An aspartate lying among isoleucine, leucine and alanine side chains marks the β-sheet surface addressed here, on a lipocalin-like domain-containing protein from Flavobterium. The binder is a 63-residue miniprotein with two helices, a long connecting loop and a tail. All structures and outcomes below come from a structure prediction model, not from measurement, and real binding may differ.

Target sequence: MKVLVTIIGFFCLSTVFGQADCKWDINVTDSLGTYRETKSYLVHERIFDGKQTFLSFKLLQSNGTPILHYELIEKTKDFSKAVCFDASSRIYLQLQNGKIITLHYASSDMCSNLVQTGTAESARILAADFLFTKGSIELLRESPVILMRVKYTTETTDIILKKQLKSELTGNETSPESFFSLHLPCLDLP

Starting binder sequence: MEEKIKIRFEKVIKMSDFYENGLTPEDATDEFKEKYIKKDYKRIKSLFEFLKKNGPTNDFYLD

This is the structural model for those sequences.
């Protein structure tokens, strides 16, 4: 009788804080192997002076290889210059303790695509995949990321990853600094 | 190989991500969707080809 009550209480508490919260949104197995990706997660938003900038992440896993998916959307009525990635491109992540993690661009050269929207604005869309460096996943599981530096082919951009971000467009709330600690546990799923 | 990549792509394509990534339904015209789908296919194909060529090696975890 006493043991059953204690077990029930510990059961409920022990699972709430575990890795059971991370889910693959896409989970495919086929003749090419496995491909998995998380749901998109907003990590930066700036709506200012006629320009809208949205940056989102996904965690991917292709045949066991973890990958960061980086998606930038910029909307404006004005001229919008392309940004590009090539083999020299990097993402640098500064952890709360000051350590720097480097991610490497993984693909052929790619530039943002200009598309007219159904409004008076045009949009630039860049979706790109980055590889993790050795040992980086272990560090990223356990620490917030406070700053991100994105090295494009011709420019470098610094982005603060906030503790909390509420989208002005959707009202959804995210924790950009926690993206990796929230999503990297998905790599442990069967 | 090309056909196998296309089959995988058709399983993974999701348009709902637009509406969560800073786009509204009004932004997503038929022409916009077709261009996005073509670009995303090219990205997934490029990623697969890169990983196949370079394999899971220590190079993916560079210091």
């Amino acid at each position: 009788m006493k043991v059953l009550v204690t077990i029930i209480g510990f059961f409920c508490l022990s699972t709430v804080f575990g890795q059971a919260d991370c889910k693959w949104d896409i989970n495919v197995t086929d003749s090419l192997g496995t491909y998995r990706e998380t749901k998109s997660y907003l990590v930066h938003e700036r709506i200012f002076d006629g320009k809208q900038t949205f940056l989102s992440f996904k965690l991917l896993q292709s045949n066991g290889t973890p990958i960061l998916h980086y998606e930038l959307i910029e909307k404006t009525k004005d001229f919008s210059k392309a940004v590009c990635f090539d083999a020299s491109s990097r993402i640098y992540l500064q952890l709360q303790n000051g350590k720097i993690i480097t991610l490497h661009y993984a693909s052929s050269d790619m530039c943002s695509n200009l598309v007219q929207t159904g409004t008076a604005e045009s949009a630039r869309i860049l979706a790109a995949d980055f590889l993790f460096t050795k040992g980086s996943i272990e560090l990223l599981r356990e620490s917030p990321v406070i700053l991100m530096r994105v090295k494009y082919t011709t420019e470098t951009t610094d982005i603060i990853l906030k503790k909390q971000l509420k989208s002005e467009l959707t009202g959804n709330e995210t924790s950009p600094e926690s993206f990796f600690s929230l999503h990297l546990p998905c790599l442990d799923l069967p | 190989m090309e056909e196998k990549i296309k089959i995988r792509f058709e399983k993974v394509i999701k348009m709902s991500d637009f509406y969560e990534n800073g786009l509204t339904p009004e932004d997503a015209t038929d022409e916009f969707k077709e261009k996005y789908i073509k670009k995303d296919y090219k990205r997934i194909k490029s990623l697969f080809e890169f990983l196949k060529k370079n394999g899971p090696t220590n190079d993916f975890y560079l210091d």

Each round applies changes to the template, the best design so far, and is judged against it.

Round 1 introduces K4D/D59K. Binder Lys4, in the first helix, rests against target Leu32, while Asp59 in the tail has no lasting partner. The pair is predicted to be beneficial and becomes the template. Asp4 keeps the Leu32 contact and adds a hydrogen bond to target Ser31, and binder Ile5 and Ile44 now meet target Leu32 and Tyr35, respectively. The new hydrogen bond is a plausible cause, although neither change is tested alone.

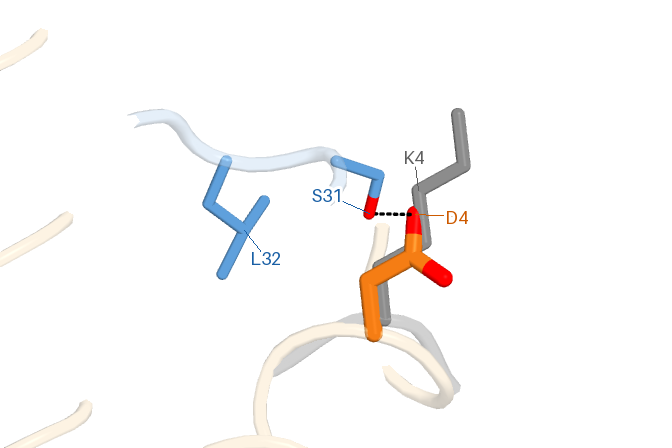
K4D beside target Ser31 and Leu32, with the old side chain gray, the new one orange and target residues blue. Here and below, any dashes link polar atoms that lie close in one sampled model; the text counts only contacts that most of the models share.

Round 2 tests R43N/Y61E. Arg43, in the binder's second helix, forms a salt bridge with target Asp129 and lies against His69, Met110 and Ala127; Tyr61 in the tail touches target Lys134. The variant ranks far lower, and the model cannot place it reliably. Asparagine lacks the charge and reach of arginine, but losing the aromatic ring could also matter.

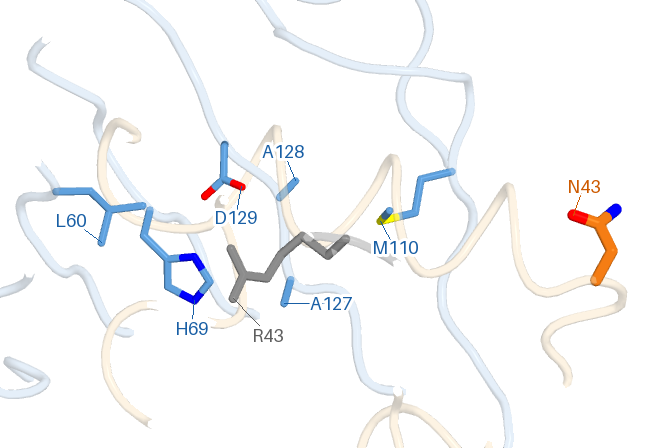
R43N overlaid on the template's pose, near target His69, Met110, Ala127 and Asp129.

Round 3 makes Y19N/L51F/D63S. Binder Leu51 contacts target Leu131, whereas Tyr19 and Asp63 only graze target Thr170 and His104, respectively. Computed binding goes down sharply. Phe51 reaches target Thr65 and Ile67 as well as Leu131, Asn19 stays peripheral, and Ser63 has no stable partner. The binder's connecting loop loses contacts with target Thr119, but these differences do not clearly explain so large a drop.

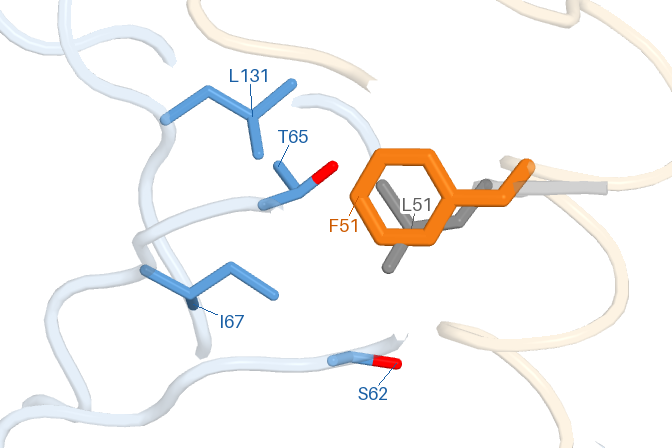
L51F with target Ser62, Thr65, Ile67 and Leu131.

Round 4 combines K35E/R43Y/Y61E. Binder Lys35 leans on target Val115, Arg43 pairs with target Asp129, and Tyr61 meets target Lys134. The result is expected to be a much weaker binder, with no dependable bound arrangement. Tyrosine cannot replace the salt bridge, and the set makes the binder considerably more negative; either may contribute.

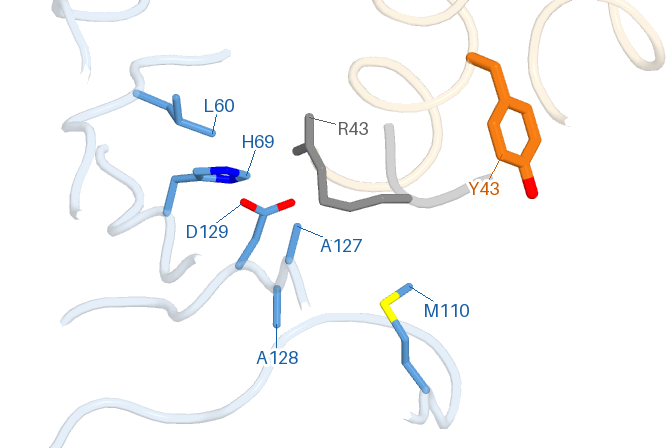
R43Y overlaid on the template's pose, among target His69, Met110, Ala127 and Asp129.

In round 5 the changes are V12W/D27W. Binder Val12 sits against target Ile26 and Tyr35. Asp27, in the connecting loop, forms a salt bridge with target Lys75, touches Thr117 and hydrogen-bonds to Thr119. The pair is expected to reduce affinity greatly, and the binder's position becomes uncertain. The bulky indoles may not fit, and Trp27 has no charge to offer the lysine.

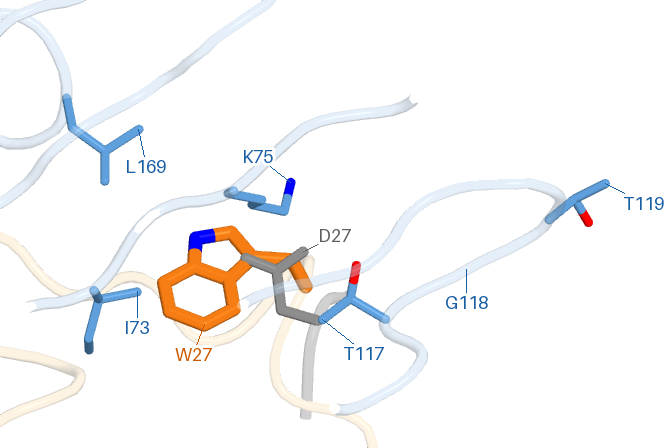
D27W near target Lys75, Thr117, Gly118 and Thr119.

Round 6 applies N21P/R43N/L62V. Binder Asn21 hydrogen-bonds to target Ser40, Ser56 and Glu71, Arg43 bridges to target Asp129, and Leu62 brushes target Thr133. This set is predicted to be strongly deleterious. No trustworthy complex emerges, so the cause is unresolved, though removal of Arg43 is shared with rounds 2 and 4.

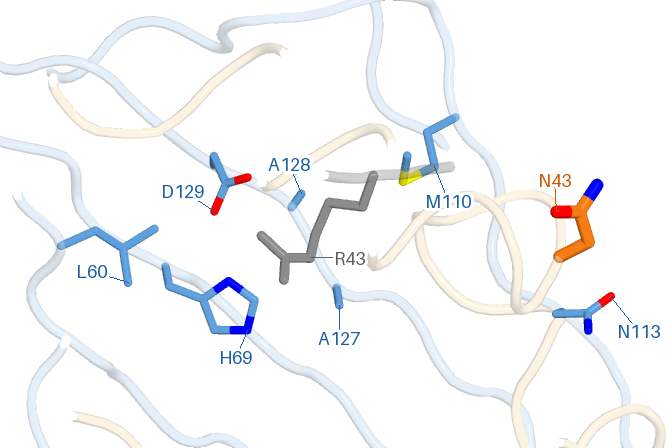
R43N superimposed on the template's pose, with target His69, Met110, Asn113 and Asp129.

Round 7 brings N21P/I44F/T57N. Binder Asn21 holds the hydrogen bonds just described, Ile44 touches target Tyr35, and Thr57 makes no persistent contact. Computed binding goes up markedly, and this variant becomes the template. Pro21 nestles against target Ser40, Leu42 and Ser56, Phe44 keeps the Tyr35 contact, and Asn57 remains free. Binder Lys11 and Met15 also gain contact with target Val28. Proline may stiffen the loop while supplying nonpolar surface, and phenylalanine may suit the tyrosine ring, but their shares cannot be separated. Pro21 alone now seems an unlikely explanation for round 6.

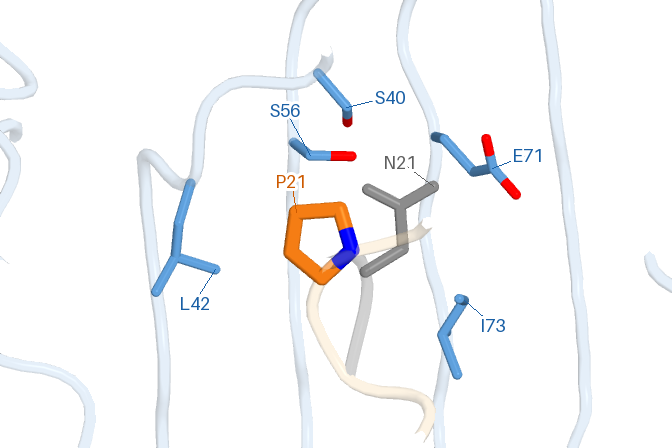
N21P with target Ser40, Leu42, Ser56 and Glu71.

Round 8 examines R43N/F50Y/Y61E. In the new template, Arg43 still pairs with target Asp129, and Phe50 covers target Ala106 and Leu131. Binder Tyr61 lies against target Pro66, Phe132 and Ile137, with a main-chain hydrogen bond to Phe132. The design ranks much lower and cannot be docked with confidence. Besides the missing salt bridge, a glutamate probably suits the tail's nonpolar surroundings poorly.

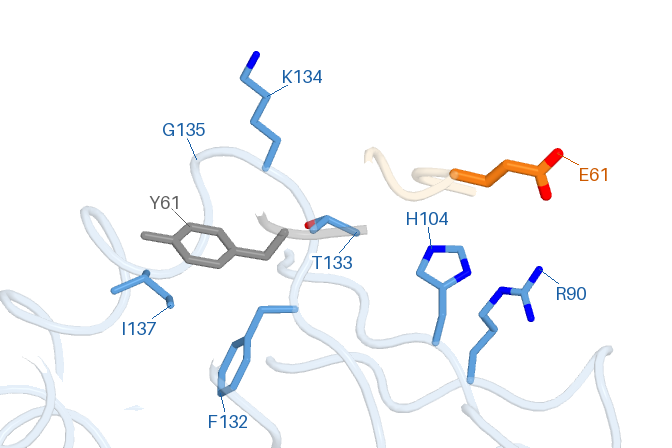
Y61E overlaid on the template's pose, near target Phe132, Lys134 and Ile137.

Round 9 uses R43N/F50Y, again replacing the binder's partners for target Asp129 and for Ala106 and Leu131. A far weaker binder is expected, once more without a well-defined placement. Y61E is therefore not needed for such a loss.

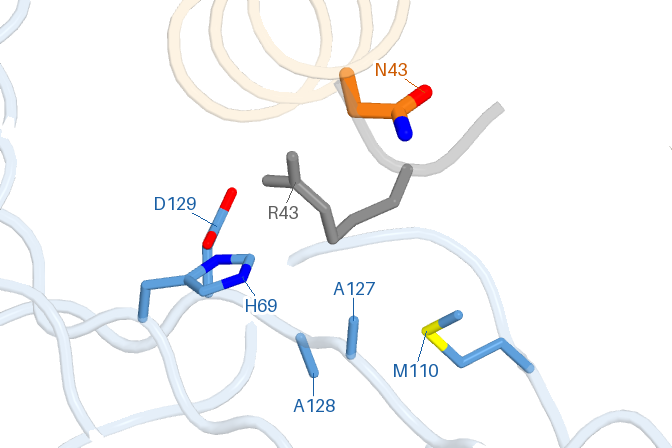
R43N beside target His69, Met110, Ala127 and Asp129.

Round 10 introduces R8F/V12F/Y36L. Binder Arg8 forms a salt bridge with target Asp30, hydrogen-bonds to the Gly33 backbone and lies along Leu32 and Tyr35. Binder Val12 touches target Ile26 and Tyr35, and Tyr36 hydrogen-bonds to target Glu71 while contacting Ile125. The changes are expected to reduce affinity substantially. Both phenylalanines keep their nonpolar neighbors and add target Val28, and Leu36 retains Ile125. However, the polar bonds of Arg8 and Tyr36 disappear, as does that between binder Asp4 and target Ser31. Extra hydrophobic contact apparently fails to compensate, even with binder Lys11 taking over the bridge to Asp30.

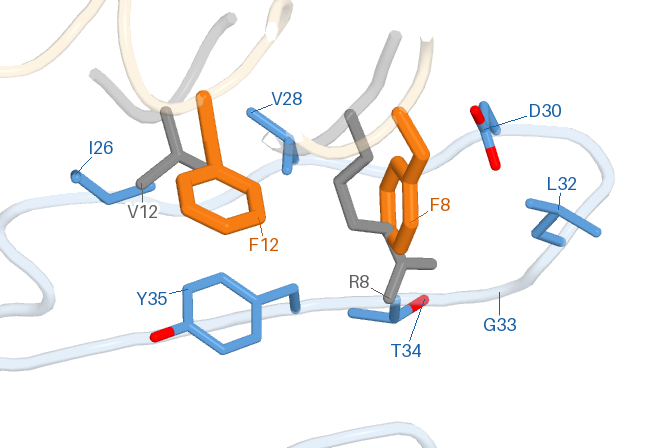
R8F and V12F with target Ile26, Val28, Asp30, Leu32 and Tyr35.

Round 11 makes E20A/F48M/F50Y. Binder Glu20 sits near the like-charged target Glu71, Phe48 touches target Leu32, and Phe50 covers target Ala106 and Leu131. The combination is predicted to be neutral and is not carried forward. Ala20 removes the repulsion, Met48 contacts target Tyr35 instead, and Tyr50 adds target Ser107. These effects may be small or may cancel. The tolerance of Tyr50 here points to R43N as the main liability in round 9.

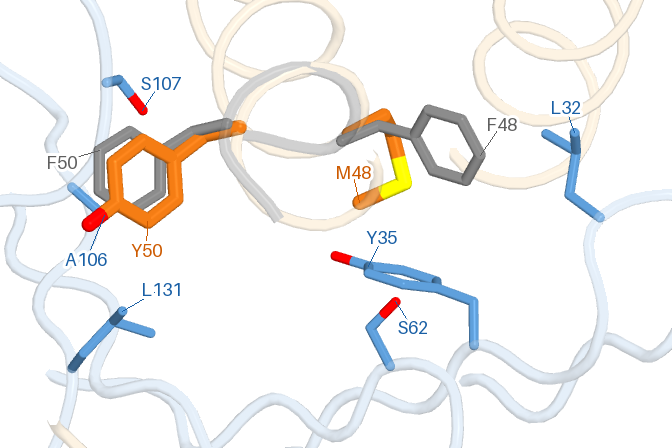
F50Y and F48M with target Leu32, Tyr35, Ala106, Ser107 and Leu131.

Round 12 pairs F18R/R43N. Binder Phe18 has no regular partner on the target, while Arg43 engages target His69, Ala127 and Asp129. The variant ranks lower. Arg18 also stays off the interface, and Asn43 touches target Met110 and Ala127, hydrogen-bonding to the latter's backbone. It reaches neither His69 nor Asp129, which fits a preference for a long, positively charged side chain here.

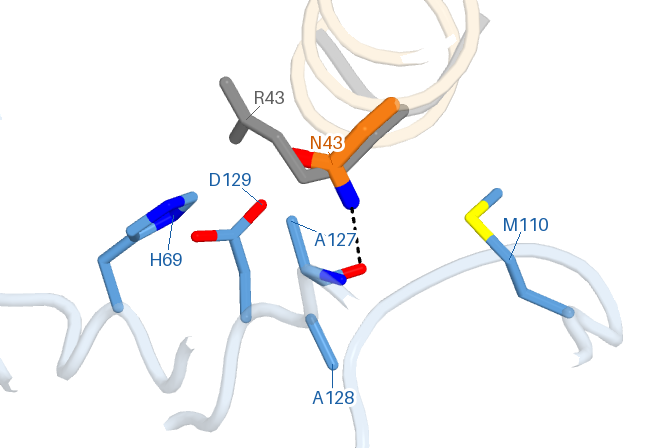
R43N among target His69, Met110, Ala127 and Asp129.

Round 13 tests E26D/K35F. Binder Glu26 skims target Gly118 and Thr119, and Lys35 rests on target Val115. Computed binding is essentially unchanged, so the template stays. Asp26 remains marginal, while Phe35 contacts target Asn113 and Val115. The valine seems to accept either a ring or the aliphatic stem of lysine.

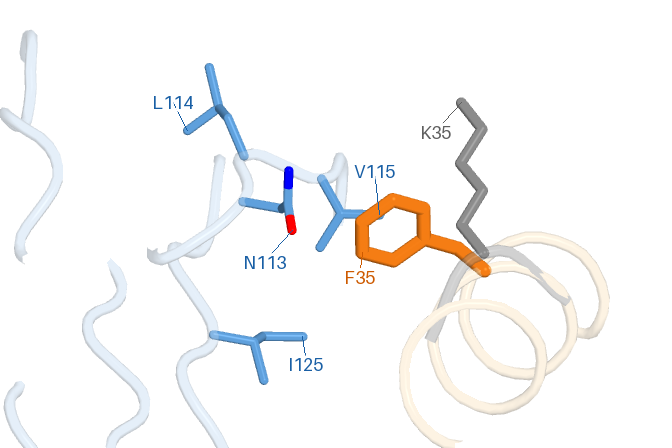
K35F near target Asn113, Val115 and Ile125.

Round 14 applies F18R/N58G, at two binder loop positions that lack consistent contact with the target. The pair is predicted to be highly deleterious, leaving no reliable complex. Contacts do not explain this; an effect on the binder's own conformation is possible. F18R may thus have contributed in round 12 too.

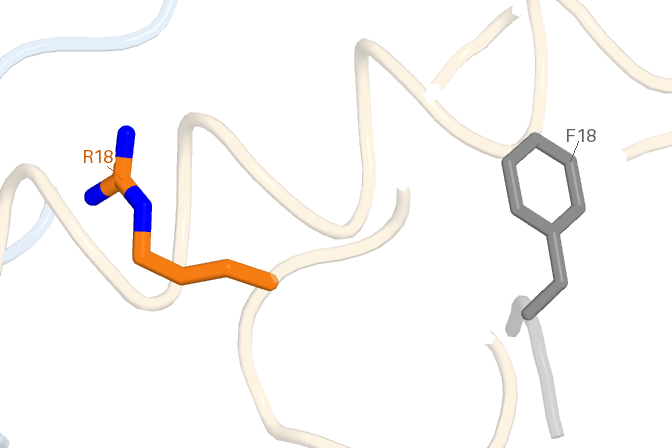
F18R overlaid on the template's pose, with no target residue near enough to draw.

Round 15 combines D4W/Y19T/G22E. Binder Asp4 hydrogen-bonds to target Ser31 and touches Leu32, Tyr19 lies against target Lys39 and Ser40, and the Gly22 backbone hydrogen-bonds to target Lys75. Computed binding goes down. Trp4 keeps both neighbors but loses the hydrogen bond, Thr19 disengages, and Glu22 retains the backbone bond while adding target Phe54. Binder Pro21 loses target Leu42 and Ser56, and Thr24 loses target Leu169, suggesting a less well seated loop.

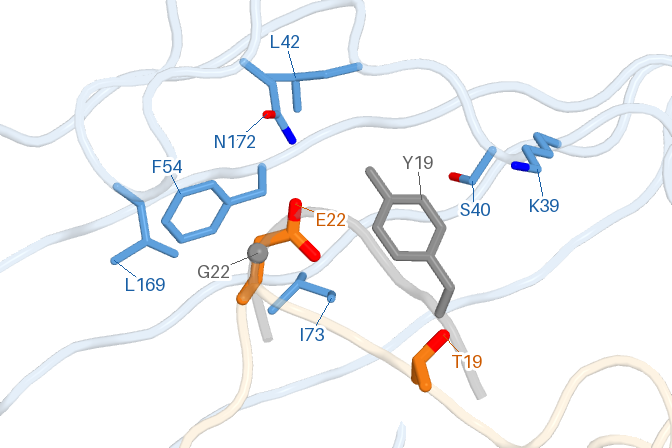
G22E and Y19T with target Lys39, Ser40, Leu42 and Phe54.

The best design overall is that of round 7, which carries K4D/N21P/I44F/T57N/D59K and ranks far higher than the start.

Final binder sequence: MEEDIKIRFEKVIKMSDFYEPGLTPEDATDEFKEKYIKKDYKRFKSLFEFLKKNGPNNKFYLD

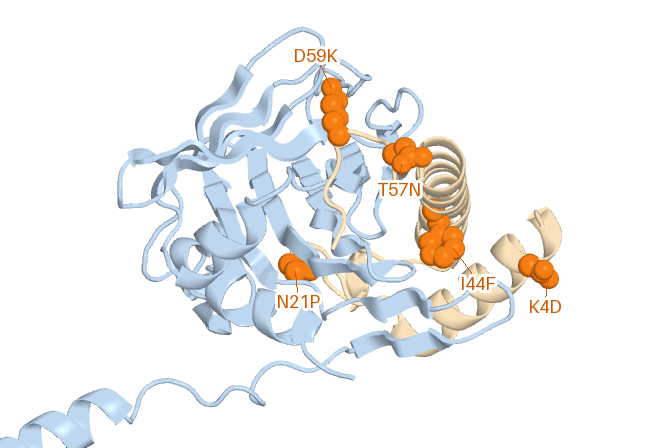
The whole final complex, with the target pale blue, the binder pale orange and side chains that differ from the start as orange spheres.

The predictions favor a binder that combines nonpolar coverage of the sheet with partners for its charged residues. The best-supported preference is arginine at binder position 43, facing target Asp129: every variant lacking it ranks lower, although each has other changes. Grouped changes also support keeping binder Arg8, Asp27 and Tyr36 opposite target Asp30, Lys75 and Glu71, respectively, and a small hydrogen-bond acceptor at position 4 beside target Ser31.

For nonpolar contact, the favored design places proline at 21 by target Leu42, a compact valine at 12 and phenylalanine at 44 against target Tyr35, and aromatic rings at 50 and 61 near target Leu131 and Phe132. Binder positions 20, 26, 35, 48 and 50 appear to allow some variation. The predictions disfavor trading salt bridges or hydrogen bonds for hydrophobic bulk, disturbing the loop around binder Pro21, and assuming that residues outside the interface can be changed freely.